The target is 30S ribosomal protein S2 from Staphylococcus aureus.

Target sequence: MAQSSGFQGLAGPRGAPDDLKKLTGVSGAIEKKFNDLGIFHYWQLAELNHDTAHQIGEEVGLPSRADGWVAQAKAMTAEAE

Starting nanobody, numbered sequentially along the chain: QVQLQESGGGLVQAGGSLRLSCAASGRTSSIYAMGWFRQAPGKEREFVAAIGLRRGGTNYADSVKGRFTISRDNAKNTVYLQMNSLKPEDTAVYYCAAILRLSSGGLDTYWGQGTQVTVSS

The two are predicted to dock like this:
Amino acid sequence: MAQSSGFQGLAGPRGAPDDLKKLTGVSGAIEKKFNDLGIFHYWQLAELNHDTAHQIGEEVGLPSRADGWVAQAKAMTAEAE
Amino acid sequence: QVQLQESGGGLVQAGGSLRLSCAASGRTSSIYAMGWFRQAPGKEREFVAAIGLRRGGTNYADSVKGRFTISRDNAKNTVYLQMNSLKPEDTAVYYCAAILRLSSGGLDTYWGQGTQVTVSS
Repeated sequence: MAQSSGFQGLAGPRGAPDDLKKLTGVSGAIEKKFNDLGIFHYWQLAELNHDTAHQIGEEVGLPSRADGWVAQAKAMTAEAE
Repeated sequence: QVQLQESGGGLVQAGGSLRLSCAASGRTSSIYAMGWFRQAPGKEREFVAAIGLRRGGTNYADSVKGRFTISRDNAKNTVYLQMNSLKPEDTAVYYCAAILRLSSGGLDTYWGQGTQVTVSS
């Protein structure tokens, strides 16, 4: 599941997984696709560079949303409690 | 239901400074965070900086850390991006983004129309 092109997903969540369905357009089906890629937490999306975020968007079938997801993940990380 | 108005772009020499502003209007009470993305010709939009409106936490792209500072004025529903030590590589259209927390608990993103920043060598 891990990609060799600069992105390395987690084998499982580190603690409780984040609810990725809060991100725009992310259904349970899209969340499962994120989880299959090793993405369980907002911080993983928040640190993605542009190319990697777009690649992941293509992989889950919603490439046009990738910029929005990064913005939303950064916001969740900045305001985490 | 939220409108974003960027201002402050323009032409500047390398090494110079600019300050961008983004004023939000409309249903601003649901805004959770605001930030900046940029898009250079022939490239996809990339993250620049963000600030949370409750706790004030900030995030910056590595390429701008130490040179750019994001700040906010909650009373005016406005965020600012102070850009110092500008490089030609900073040339781009800069877009303001607002992240809203919906009553459902989900998020939504609103984008401004962008302001051009051009850094000449």

All structures and binding outcomes here were predicted by computation, and none was measured.

The first variant carried Gly56→Arg + Asp108→Asn. Gly56 in CDR2 grazed the target's Glu79, and Asp108 in CDR3 grazed its Thr24 and Gln72. This was a poorer predicted binder than the starting design, which remained the parent. No reliable pose emerged, and such faint original contacts offered little explanation.

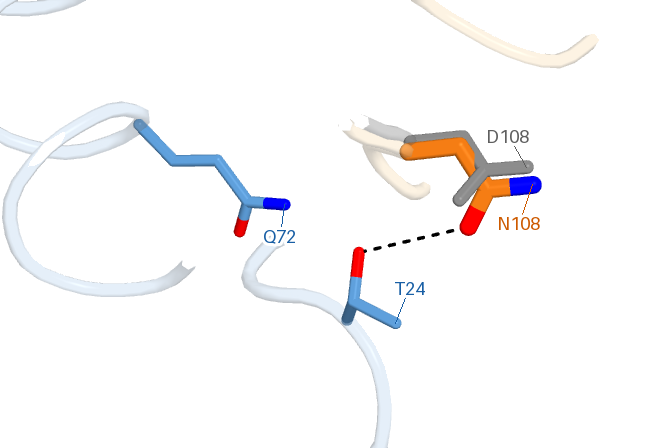
Asp108→Asn near the target's Thr24 and Gln72, with the old side chain gray, the new one orange and target residues blue. Each close-up shows one of several predicted models, with close polar atoms joined by dashes; the description keeps to bonds found in a majority of the models.

Leu53→Thr + Asn59→Phe changed CDR2, where Leu53 brushed the target's Glu79 and Asn59 lay against its Lys74, hydrogen-bonding to that residue's backbone. The result was a poorer predicted binder with an uncertain pose. A rigid phenyl ring may have fitted badly beside Lys74.

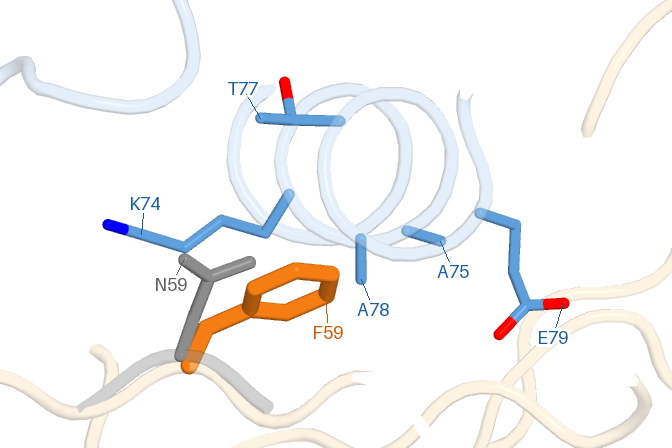
Asn59→Phe, overlaid on the parent's pose, near the target's Lys74 and Ala78.

Ala33→Leu + Ile99→Asn replaced two residues facing a target helix: Ala33 in CDR1 met Ala75, and Ile99 in CDR3 covered Ala71, Gln72 and Ala75. A far poorer predicted binder resulted, with no dependable pose. Alanines make a flat, nonpolar surface, where leucine might have been crowded and asparagine short of hydrogen-bond partners.

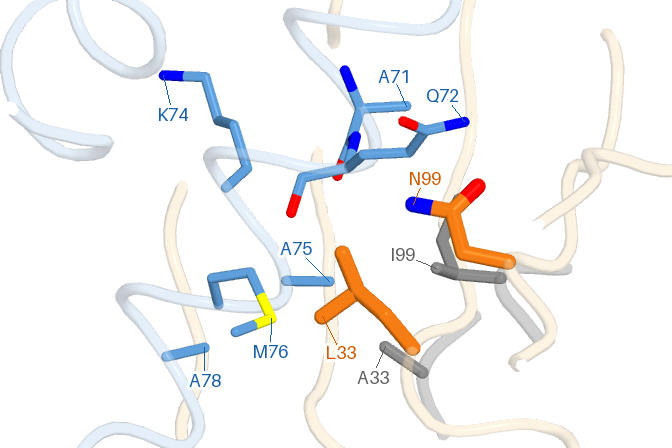
Ala33→Leu + Ile99→Asn, overlaid on the parent's pose, by the target's Ala71, Gln72 and Ala75.

Next came Tyr32→Arg + Gly56→Pro + Ile99→Pro + Leu107→Arg. Besides positions 56 and 99, this altered Tyr32, which rested on the target's Ala75, Met76 and Glu79. It also altered Leu107 in CDR3, which contacted the target's Lys22, Gln72 and Met76 and made backbone hydrogen bonds to Lys22 and Thr24. The variant was a much poorer predicted binder and could not be placed confidently. Charges at largely nonpolar contacts and prolines restricting the loops were both plausible causes.

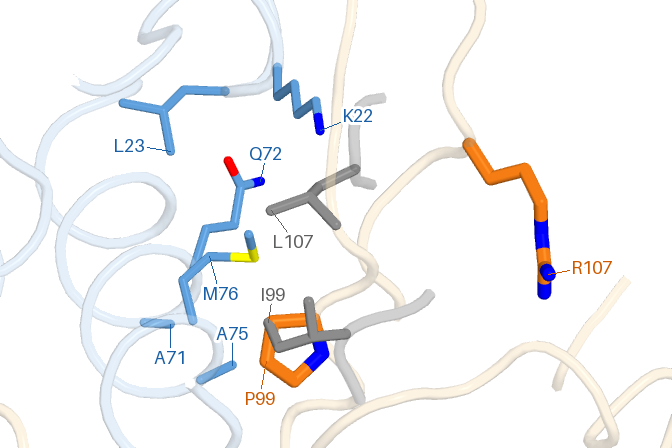
Ile99→Pro + Leu107→Arg, overlaid on the parent's pose, near the target's Lys22, Gln72 and Met76.

Arg55→Ala + Leu107→Asn paired another change at 107 with one at Arg55, which lay against the target's Glu79, shared a backbone hydrogen bond with it and formed a salt bridge with Glu81. It proved a poorer predicted binder, lacking a clear pose. Alanine cannot form that bridge, and asparagine probably covered the target's Met76 less well.

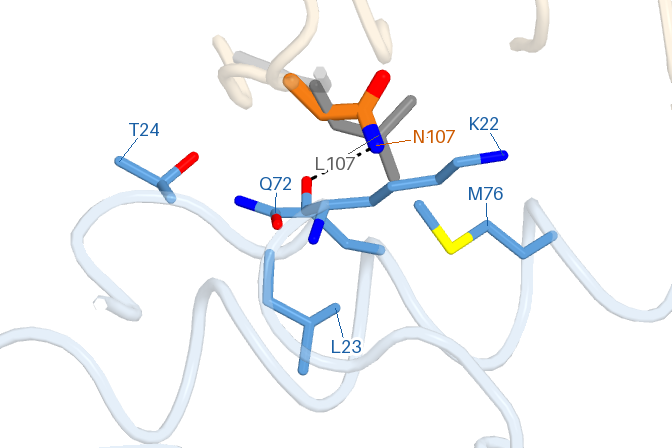
Leu107→Asn near the target's Lys22, Gln72 and Met76.

In Gly52→Leu + Ile99→Leu + Gly106→Asp + Leu107→Ile, the two hydrophobic CDR3 contacts became their isomers. Gly52 had skimmed the target's Ala78 and Glu79, and Gly106 its Lys22. This combination was a poorer predicted binder, and its pose was unresolved. Side-chain branching may have mattered, or the glycine sites may have lacked room for these replacements.

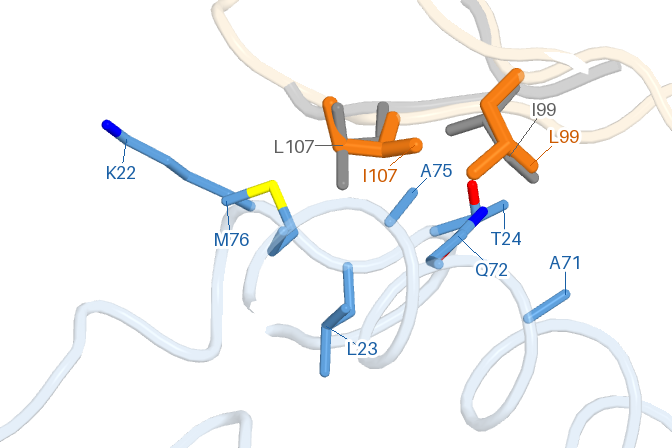
Ile99→Leu + Leu107→Ile by the target's Lys22, Ala75 and Met76.

Arg55→His + Arg101→Tyr + Gly105→Asp + Leu107→Asn revisited 55 and 107 and changed two binder residues near the target's Lys22: Arg101, a nearby like charge, and Gly105, a marginal contact. The outcome was a poorer predicted binder without a trustworthy pose. Any electrostatic relief near Lys22 was perhaps outweighed by losing Arg55 and Leu107.

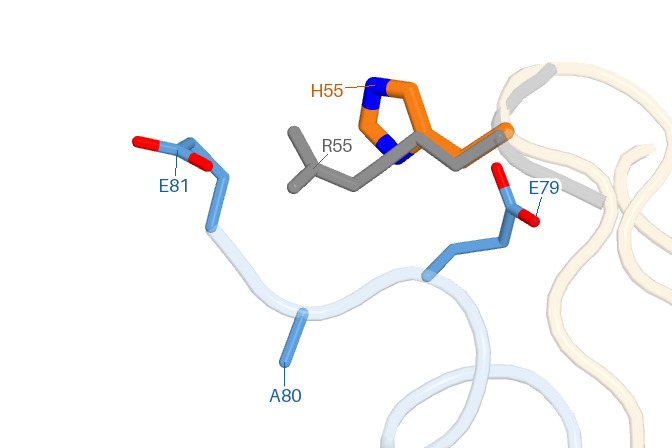
Arg55→His, overlaid on the parent's pose, near the target's Glu79 and Glu81.

Leu53→Phe + Arg54→Leu + Asn59→Ile + Asp108→Ser included Arg54, which shared a backbone hydrogen bond with the target's Glu79, and Asn59, the partner of its Lys74. The other two sites made only slight contact. This variant was a better predicted binder and became the parent. Leu54 kept the bond to Glu79 and Phe53 added another. Ile59 lost its predecessor's hydrogen bond but packed against the target's Lys74 and Ala78, suggesting that an aliphatic group suited the lysine's hydrocarbon stem and the alanine's methyl. Ser108 stayed peripheral, while the binder's Thr109 gained packing and a hydrogen bond with the target's Gly68. No single mutation could be credited.

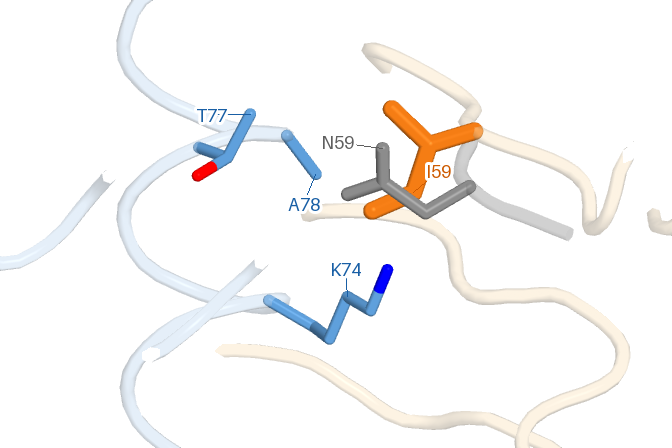
Asn59→Ile beside the target's Lys74, Thr77 and Ala78.

Gly57→Leu + Ile99→Thr altered a glycine at the edge of the target's Ala78 and the isoleucine over its Ala71 and Ala75. Against the new parent, it was a far poorer predicted binder, with no convincing pose. Threonine branches like isoleucine but is smaller and polar, so it may have covered the alanines inadequately.

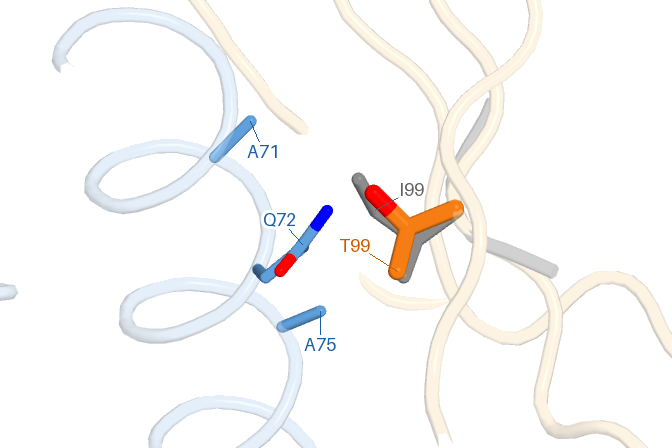
Ile99→Thr facing the target's Ala71, Gln72 and Ala75.

Gly57→Glu + Leu107→Thr changed the same glycine and the leucine resting on the target's Gln72 and Met76. A much poorer predicted binder came out, its placement uncertain. Threonine probably lacked leucine's reach, and glutamate may have been unwelcome near the target's acidic end.

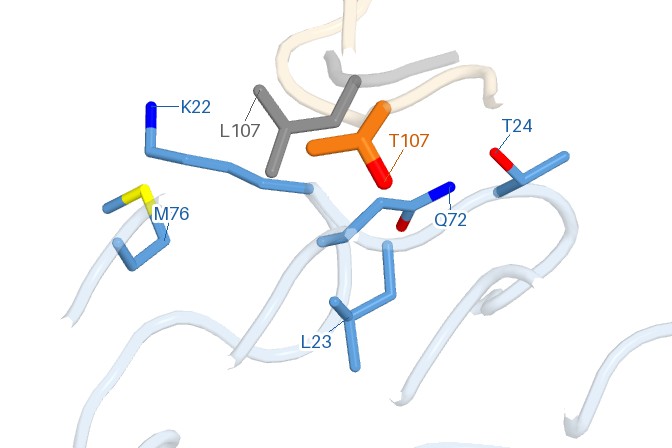
Leu107→Thr, overlaid on the parent's pose, near the target's Lys22, Gln72 and Met76.

Leu107→Thr + Ser108→His combined that threonine with a change at a serine barely reaching the target's Thr24 and Gln72. It was a far poorer predicted binder and had no reliable pose. Two large losses sharing Thr107 pointed toward the missing leucine, though neither isolated it.

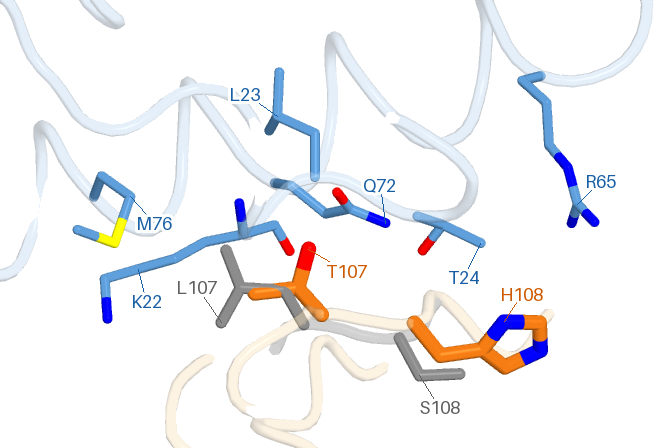
Leu107→Thr + Ser108→His, overlaid on the parent's pose, near the target's Thr24, Arg65 and Gln72.

Gly106→Asp + Leu107→Val + Ser108→Tyr + Thr109→Ser rewrote a CDR3 stretch running from the target's Lys22 to its Gly68 and Gln72, both hydrogen-bonded by Thr109. The variant ranked as a much poorer predicted binder, without a settled pose. Valine and serine each remove a carbon, which may have loosened the packing.

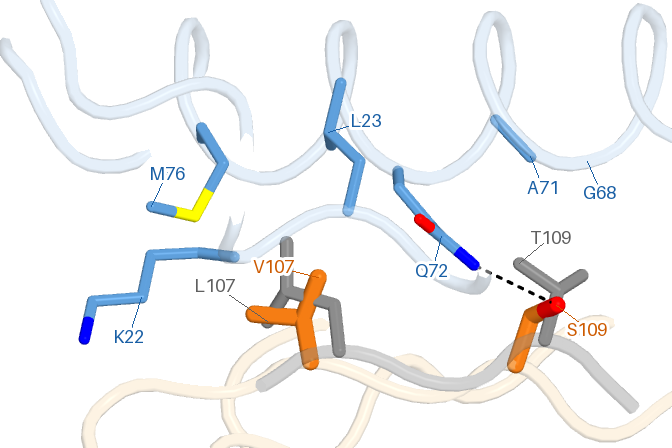
Leu107→Val + Thr109→Ser near the target's Gly68, Gln72 and Met76.

Tyr32→Thr + Leu107→Tyr replaced two residues that both leaned on the target's Met76. This made a far poorer predicted binder, whose pose was doubtful. Threonine may have been too small to replace the ring at 32, and tyrosine too bulky at 107.

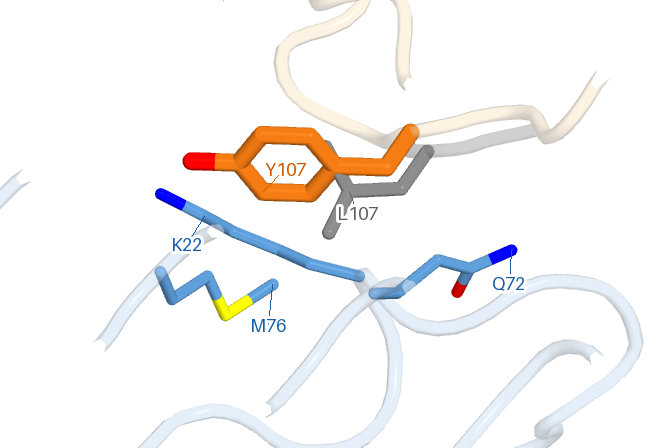
Leu107→Tyr by the target's Lys22, Gln72 and Met76.

Gly56→Lys + Gly106→Ala changed glycines that just reached the target's Glu79 and Lys22, respectively. The pair gave a better predicted binder and was carried forward. Both new residues remained marginal, so the contacts did not explain the gain. Alanine might have steadied CDR3. Attraction between lysine and Glu79 was less persuasive, since arginine at 56 had appeared in poorer company without evident benefit.

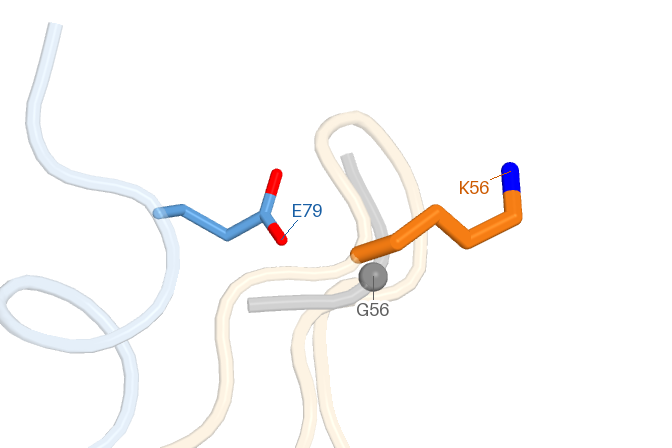
Gly56→Lys near the target's Glu79.

Leu54→Ile + Thr109→Asn followed. Leu54 shared a backbone hydrogen bond with the target's Glu79, while Thr109 bonded to its Gly68 and Gln72. This was a better predicted binder and took over as parent. Ile54 kept its bond and added packing against Glu79. Asn109 still touched Gly68 but hydrogen-bonded only to Gln72, a natural partner for another amide. New hydrogen bonds also joined the binder's Glu44 to the target's His50, and its Ser104 to the target's Lys22, so the gain may have reflected better overall seating.

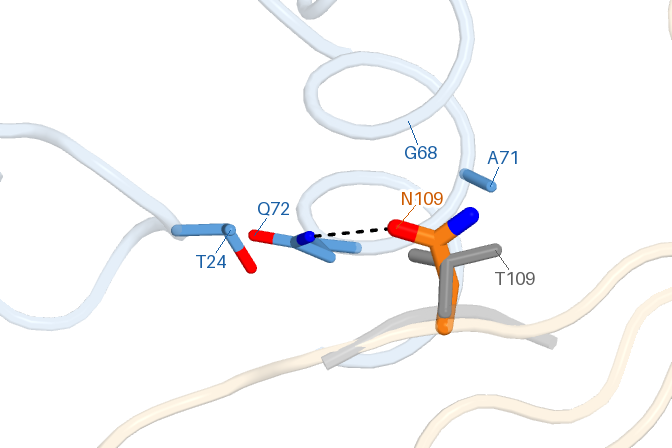
Thr109→Asn beside the target's Gly68 and Gln72.

Phe53→Leu + Ile59→Asn + Ala106→Gly + Asn109→Thr restored four starting residues. In the parent, these sites met the target at Glu79; at Lys74, Thr77 and Ala78; faintly at Lys22; and at Gly68 and Gln72, respectively. The reversion was a far poorer predicted binder. Leu53 and Thr109 kept their bonds to Glu79 and Gln72, and Gly106 stayed marginal, but Asn59 retained only Ala78 and Thr109 left Gly68. The binder's Tyr32 also lost the target's Ala75, and its Glu44 lost bonds to the target's His50 and Asp51. Thinner packing along the helix was a likely cause.

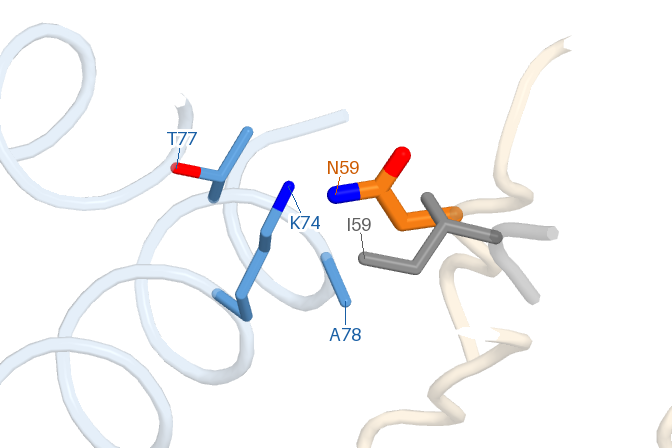
Ile59→Asn beside the target's Lys74, Thr77 and Ala78.

Gly57→Pro + Ile99→Pro replaced the glycine bordering the target's Ala78 and Glu79 and the isoleucine over its Ala71, Gln72 and Ala75. The variant was a much poorer predicted binder, with no credible pose. Proline restricts the backbone and lacks an amide hydrogen, so either loop may have been distorted.

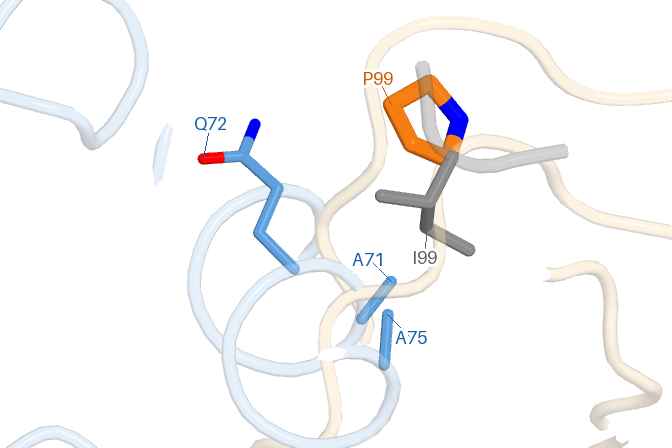
Ile99→Pro, overlaid on the parent's pose, facing the target's Ala71, Gln72 and Ala75.

The best design carried Leu53→Phe + Arg54→Ile + Gly56→Lys + Asn59→Ile + Gly106→Ala + Asp108→Ser + Thr109→Asn. It was a far better predicted binder than the start, with a confidently modelled interface.

Final sequence: QVQLQESGGGLVQAGGSLRLSCAASGRTSSIYAMGWFRQAPGKEREFVAAIGFIRKGTIYADSVKGRFTISRDNAKNTVYLQMNSLKPEDTAVYYCAAILRLSSGALSNYWGQGTQVTVSS

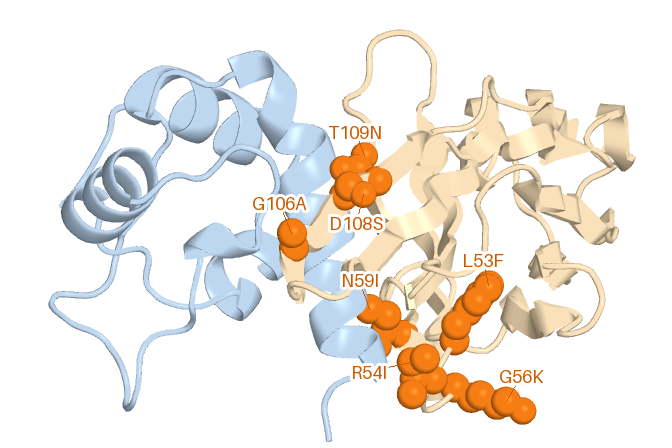
The final complex, with the target pale blue, the binder pale orange and side chains that differ from the start as orange spheres.

Overall, the predictions favored nonpolar coverage of the target's helix from Asp67 to Glu79. On the binder, that meant Ile99 over Ala71 and Ala75, Leu107 against Gln72 and Met76, aromatic Tyr32 and small Ala33 at Ala75, and aliphatic Ile59 along Lys74, Thr77 and Ala78, supported by framework Phe37, Phe47 and Trp111. Around this core, they favored backbone hydrogen bonds from Phe53, Ile54 and Arg55 to the target's Glu79, and from CDR3 to its Lys22 and Thr24, with polar Asn109 meeting its Gln72 and Glu44 its His50.

The predictions disfavored every variant that replaced the binder's Ile99 or Leu107, even with an isomer, as well as those that changed Tyr32, Ala33, Arg55 or Gly57 or introduced proline. Because mutations always came in combination, these preferences remained inferences, best supported at 99 and 107.